A helical minibinder against ribonuclease VapC

The starting design was a 90-residue minibinder that laid its first helix along ribonuclease VapC from a Gammaproteobacteria bacterium. All structures and binding effects described here were predicted by computation, and none was measured.

Target sequence: MILVDTSIWIDYFNAYASREAGFLTLCIAQSRPIVLPGLVLTETLQGVRDAASAARVAGVLSTFELTPEFERSDHEQAAAIYRTCRARGSTPRSAIDCLIAQLCLRYGYELLTHDRDFEGIARCFPLKRVSPDPGVQELAAPYPVSSTALSRRRASAPRRSSRA

Starting binder sequence: SKKEKARKKIENLFLALRNDVSYILERYLEEGGTEEELMEAINEEVEKTKDRMKELAEEAGVEFDEEDANRRIEEVIKERLEHYGVKVNQ

Computed backbone of the complex, before any changes:
Amino acid sequence: MILVDTSIWIDYFNAYASREAGFLTLCIAQSRPIVLPGLVLTETLQGVRDAASAARVAGVLSTFELTPEFERSDHEQAAAIYRTCRARGSTPRSAIDCLIAQLCLRYGYELLTHDRDFEGIARCFPLKRVSPDPGVQELAAPYPVSSTALSRRRASAPRRSSRA
Amino acid sequence: SKKEKARKKIENLFLALRNDVSYILERYLEEGGTEEELMEAINEEVEKTKDRMKELAEEAGVEFDEEDANRRIEEVIKERLEHYGVKVNQ
Repeated sequence: MILVDTSIWIDYFNAYASREAGFLTLCIAQSRPIVLPGLVLTETLQGVRDAASAARVAGVLSTFELTPEFERSDHEQAAAIYRTCRARGSTPRSAIDCLIAQLCLRYGYELLTHDRDFEGIARCFPLKRVSPDPGVQELAAPYPVSSTALSRRRASAPRRSSRA
Repeated sequence: SKKEKARKKIENLFLALRNDVSYILERYLEEGGTEEELMEAINEEVEKTKDRMKELAEEAGVEFDEEDANRRIEEVIKERLEHYGVKVNQ
């Protein structure tokens, strides 16, 4: 199961052709399991400029399963992630990043993100991250198939910023 | 509802197609190719996406208006071509 963080959803909705947004697009076309943390839902919606666009984005996001609700121990473990990373010189930038990492570590999700703060967490904890393979040759994926011989290449590194 | 969820998934497939067209256009501008190759790649993705929309509609018992979908897809392609400054003969 793949957990997609806010930065990738923003690229997706803005049609910004990052490698990670391309991987998300492929997952959606193939109906691959994607989980949505409530925190990511909130961050994504708060970034949308107008109410009509926010309603459309919320409608799309409502088709994905939310992650389980946080327990008290999840908050305590997220704080421990922060302290451990700080002690090793990789201070996380936000509590939200530590909570997302906690979900990935607890439930075994693979994280799809740009965010460099997760690189620091990954040095301290066994955080599974999706690496959109530069060797994937095609953007488009077939609908769900039984074939095992799929190999694809995506477009190279991102070239433009999204519009404000 | 089941029908409402399917309609929202179909809406997401229009967004996914817009992103696929964007990736195709970025590769075309970076790597080159003919207009024929560009449009063939775009049309292949369009057909795959329409097939997926039809499957979702059928599964949920929702009517799929292919004529409206074709119109909306044409607008997606035009908008993406304009965004990237790519002209093709029509």

At one end of that helix, binder Lys5, Lys8 and Lys9 rested against target Thr63. In the middle, binder Asn12, Ala16 and Asn19 hydrogen-bonded to target Tyr12, and binder Leu15 lay against the same tyrosine and its neighbor Phe13. Farther along, binder Tyr23 met target Ala17, Ser18 and Gly22. From the binder's second helix, Glu45 touched target Ala140 and Arg52 hydrogen-bonded to target Ser31. Each step altered the best design so far, the incumbent, and was judged against it.

The first step, Glu26Phe with Glu31Leu, was computed to be strongly unfavorable. Both positions lay late in the binder's first helix, where Glu26 had only grazed target Ala17 and Arg159 and Glu31 had no lasting partner. Trading two acids for hydrophobic groups may have cost attraction to the target's arginine-rich tail, but the variant could not be placed reliably enough to tell.

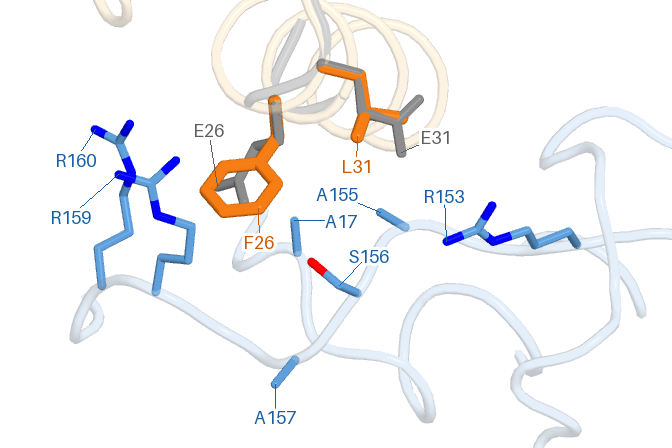
Glu26Phe and Glu31Leu on the earlier pose, with old side chains gray, new ones orange and target residues, including Ala17 and Arg159, blue. Here and below, any dashes link polar atoms that lie close in one sampled model; the text goes by what most predictions agree on, which may be fewer bonds.

Arg80Leu, in the third helix, was expected to reduce affinity greatly. The arginine had made only glancing contact with target Ala15, and the leucine variant gave no dependable binding geometry. So faint a contact did not explain the loss.

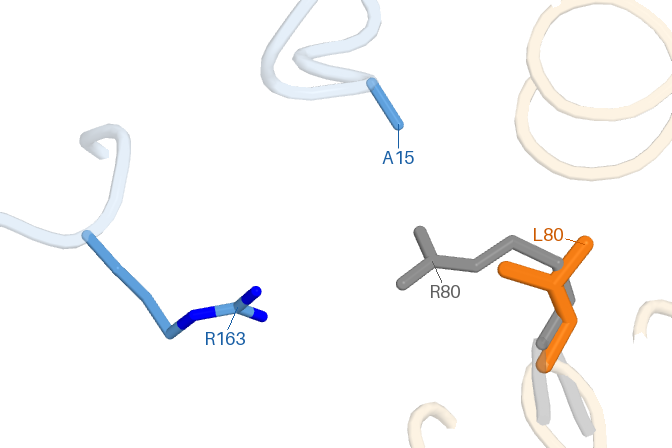
Arg80Leu on the earlier pose, with target Ala15 and Arg163.

Arg18Phe with Tyr84Glu was computed to be highly unfavorable. Binder Arg18, in the first helix, had hydrogen-bonded to the backbone of target Phe13 and leaned on target Ala15, which binder Tyr84 brushed from the third helix. Phenylalanine cannot donate such a bond, but with two substitutions and no trustworthy model of the complex, the cause remained open.

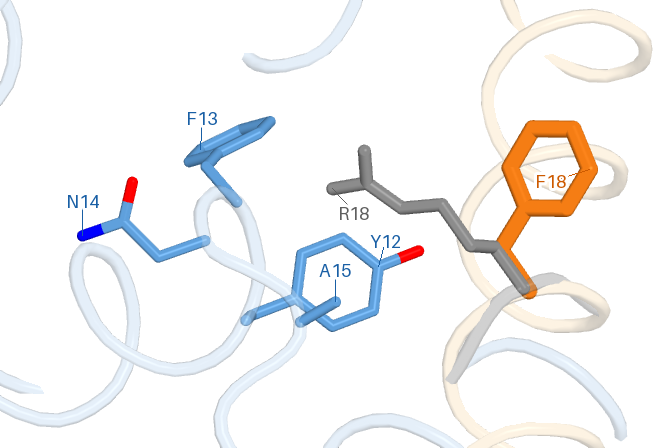
Arg18Phe on the earlier pose, with target Tyr12, Phe13, Asn14 and Ala15.

Together, Ala16Leu and Glu31Asp were expected to reduce affinity sharply. Binder Ala16 had sat close enough to target Tyr12 to hydrogen-bond through its own backbone, whereas binder Glu31 had no regular contact. Leucine may have crowded that close approach, although the variant's placement was too uncertain to show it. The starting design remained the incumbent.

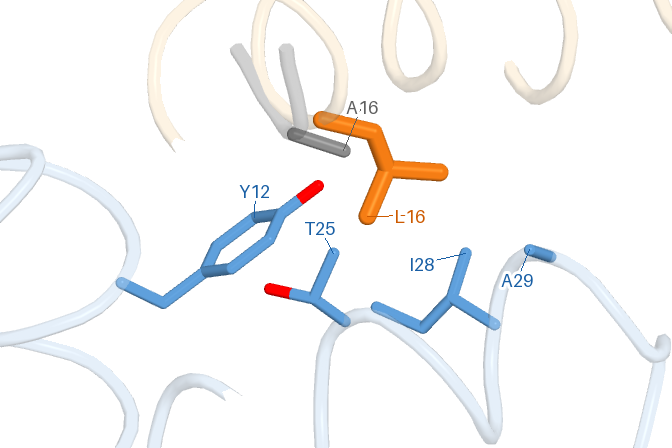
Ala16Leu with target Tyr12, Thr25, Ile28 and Ala29.

Asp20Phe, in the first helix, was computed to be strongly favorable and was carried forward. The aspartate had scarcely reached target Thr25 and Leu139, while the phenylalanine settled against target Thr25 and Ala29. The methyl groups on this face of the target helix probably suited an aromatic ring better than a carboxylate, which is costly to strip of water. The binder also shifted, so that its Arg18 gained a hydrogen bond to the backbone of target Tyr12, and its Asn19 gained both packing and a hydrogen bond with target Thr25.

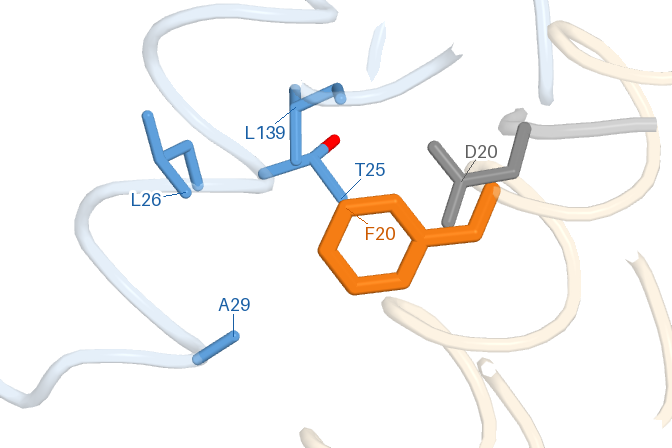
Asp20Phe with target Thr25, Leu26, Ala29 and Leu139.

The next step paired Glu45Ala with Asp68Glu and was expected to enhance affinity, so both entered the incumbent. Binder Glu45 by then had no consistent partner, but alanine there met target Tyr143. Position 68, in the binder's third helix, made no stable contact with either acid. In the adjusted pose, binder Phe20 and Lys48 also reached target Tyr143, and binder Leu13 reached target Ala29, although the two newly acquired hydrogen bonds disappeared. A small, uncharged side chain plausibly made room for the tyrosine, but neither substitution was tested alone.

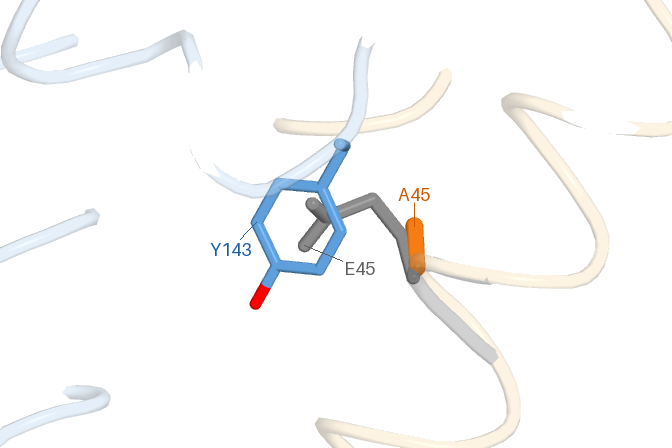
Glu45Ala with target Tyr143, the old binder laid onto the new pose.

Leu29Lys with Ala45Gln was computed to be very unfavorable. Glutamine gave up the alanine's contact with target Tyr143 and merely skimmed target Ala29. As the binder moved, its Asn12 lost a backbone hydrogen bond to target Tyr12 and its Lys8 left target Thr63. This fitted a preference for a small residue at binder position 45. However, lysine at binder position 29, which engaged the target no more than leucine had, might have disturbed the binder's own fold.

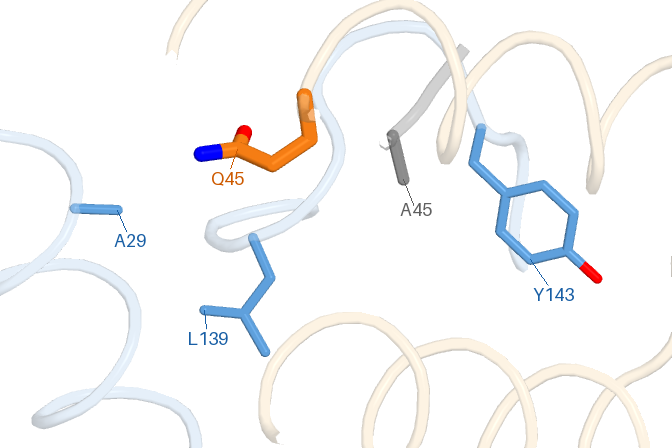
Ala45Gln with target Ala29, Leu139 and Tyr143.

Combining Asn19Ile and Lys48Tyr was expected to reduce affinity. Isoleucine kept the asparagine's packing against target Tyr12 and Thr25 and added Ala15, but could not hydrogen-bond to the Tyr12 backbone. In the binder's second helix, Lys48 had bonded to the backbone of target Pro142 and lain along target Tyr143, whereas its replacement made only marginal contacts. Each substitution thus removed a hydrogen bond to the target's main chain, and either could have been responsible.

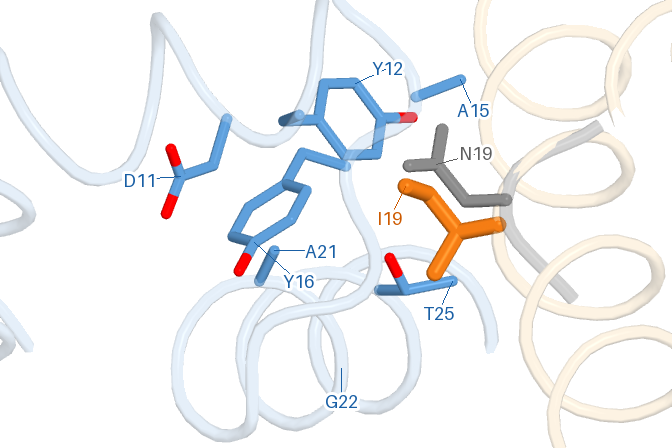
Asn19Ile with nearby target residues, including Tyr12, Ala15 and Thr25.

Ala16Ile with Glu37Trp was computed to be unfavorable. Isoleucine reached target Thr25 and Ile28, and tryptophan, in the second helix, exchanged faint contacts with target Ala149 and Arg153 for packing against target Val136. Yet the pose changed, and binder positions 12 and 16 both lost their backbone hydrogen bonds to target Tyr12. As with leucine earlier, bulk at position 16 may have pushed the helix away, though both tests included a second substitution.

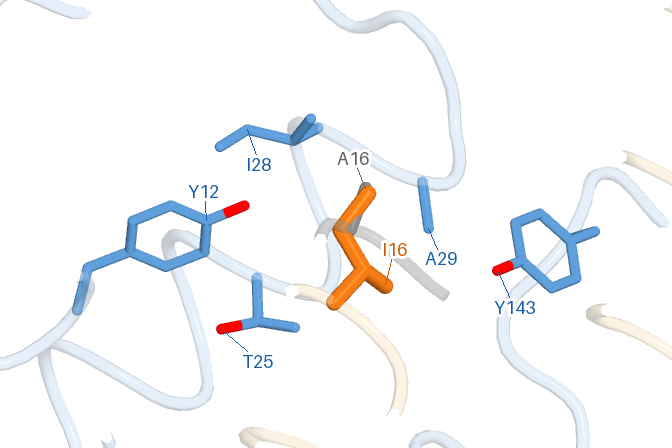
Ala16Ile with target Tyr12, Thr25, Ile28, Ala29 and Tyr143.

On its own, Arg52Leu was expected to reduce affinity severely. The arginine had hydrogen-bonded to target Ser31 and the backbone of target Ala29. Leucine still touched that alanine but made neither bond, and binder Leu13 lost contact with it as the pose moved. This end of the target helix appeared to need a hydrogen-bond donor more than added hydrophobic surface.

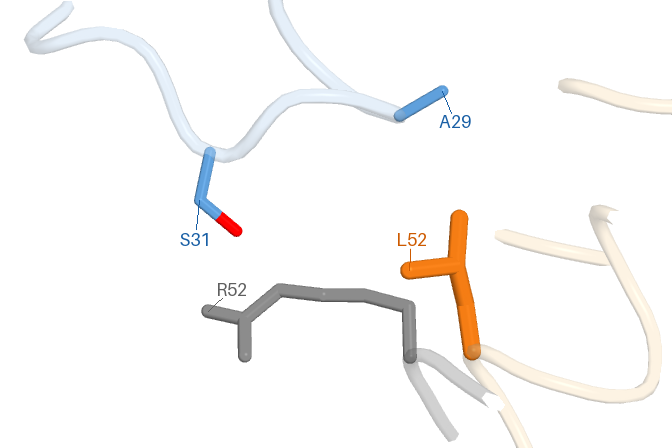
Arg52Leu with target Ala29 and Ser31.

Ala41Tyr, in the second helix, was computed to be about neutral and was not kept. Alanine had lain at the fringe of target Pro144 and Val145, while tyrosine extended to target Leu150 and Arg153. The added packing brought no evident benefit, perhaps because this part of the target's tail is mobile.

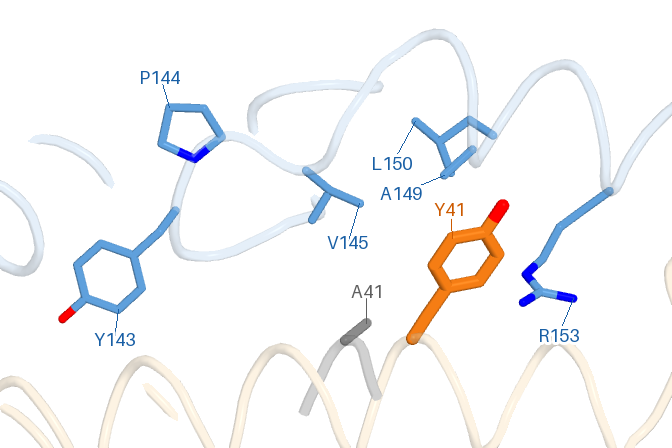
Ala41Tyr with target residues including Pro144, Val145, Leu150 and Arg153.

Glu31Asp alone was expected to leave affinity essentially unchanged, and the incumbent stood. The shorter acid lost only fleeting contacts with target Arg153 and Arg154. This tolerance pointed to Ala16Leu as the likelier cause of the loss when the two were paired, although the incumbent had since changed.

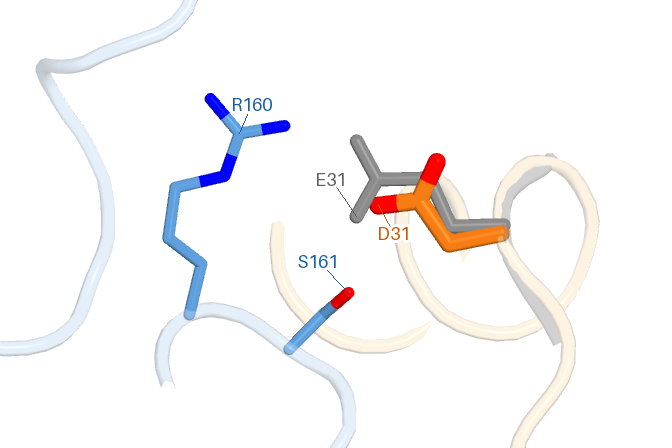
Glu31Asp with target Arg160 and Ser161, the old binder laid onto the new pose.

Arg52Ser was computed to be unfavorable. Serine hardly reached target Ala29 and preserved neither of the arginine's hydrogen bonds. The penalty was smaller than with leucine, but polarity alone seemed insufficient without the length to span the gap.

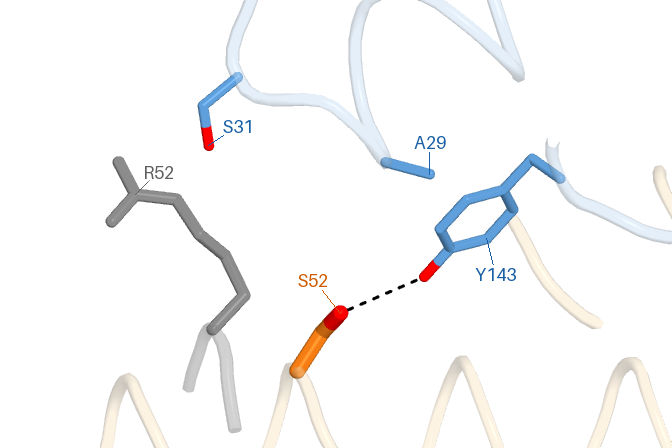
Arg52Ser with target Ala29, Ser31 and Tyr143.

Tyr23Gln, in the first helix, was expected to enhance affinity and gave a new incumbent. The tyrosine had by then left its original partners for target Ala140. Glutamine returned to target Ala17 and Gly22 and hydrogen-bonded to the backbone of target Ser18. With the accompanying shift, binder Ser22 bonded to the backbone of target Ala15 and binder Asn19 packed against that residue, while binder Arg18 lost its bond to target Phe13. A slender, flexible amide probably fitted this loop's exposed backbone better than a rigid ring did.

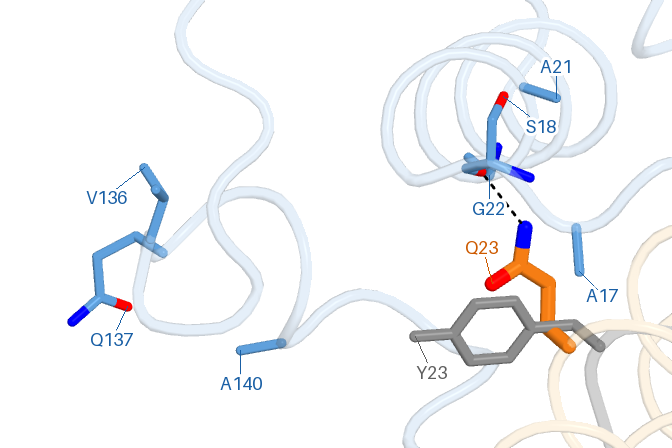
Tyr23Gln with target residues including Ala17, Ser18, Gly22 and Ala140.

Lys5His with Glu37Ala was computed to make little difference, and neither was adopted. Histidine rested on target Thr63 as lysine had. Alanine met target Tyr143 and Pro144 in a shifted pose, where the glutamate had lacked a regular partner, but the extra contact yielded no net advantage for the pair.

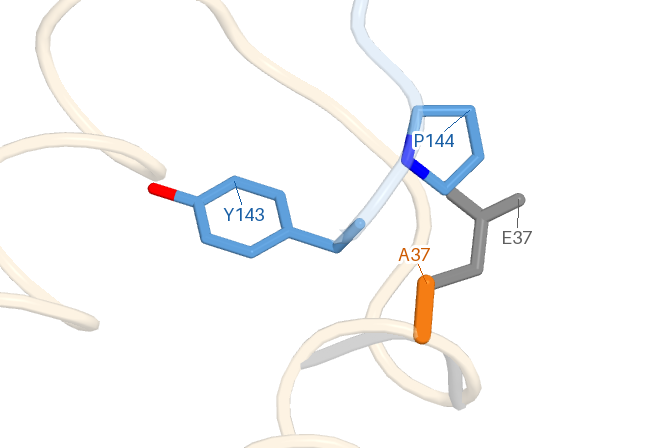
Glu37Ala with target Tyr143 and Pro144, the old binder laid onto the new pose.

The best design therefore carried Asp20Phe, Tyr23Gln, Glu45Ala and Asp68Glu. Together these were expected to enhance affinity greatly over the start, and the interface was modelled with confidence.

Final binder sequence: SKKEKARKKIENLFLALRNFVSQILERYLEEGGTEEELMEAINEAVEKTKDRMKELAEEAGVEFDEEEANRRIEEVIKERLEHYGVKVNQ

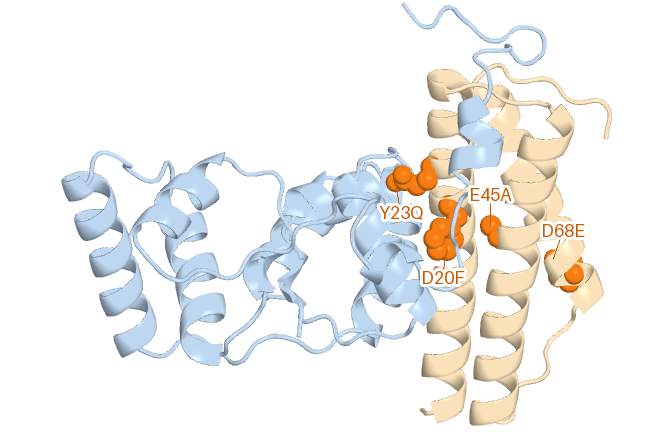
The final complex, with the target pale blue, the binder pale orange and the substituted side chains as orange spheres.

The predictions favored a binder whose first helix stayed close to target Tyr12, with hydrogen-bonding asparagines at positions 12 and 19, a hydrophobic Leu15 and, probably, a small residue at 16. They favored an aromatic ring at binder position 20, against target Thr25, Leu26, Ala29 and Tyr143, and an amide at 23 for the backbone of target Ser18. On the binder's second helix, they favored the long donor Arg52 and, on the weaker evidence of paired substitutions, Ala45 and Lys48 near target Tyr143. The changes to avoid were those that removed side chains bonding to the target's backbone without supplying another donor, or that crowded the helix at position 16. Hydrophobic replacements for charged residues at the binder's periphery also fared poorly, and extra packing against the target's tail did not by itself improve predicted affinity.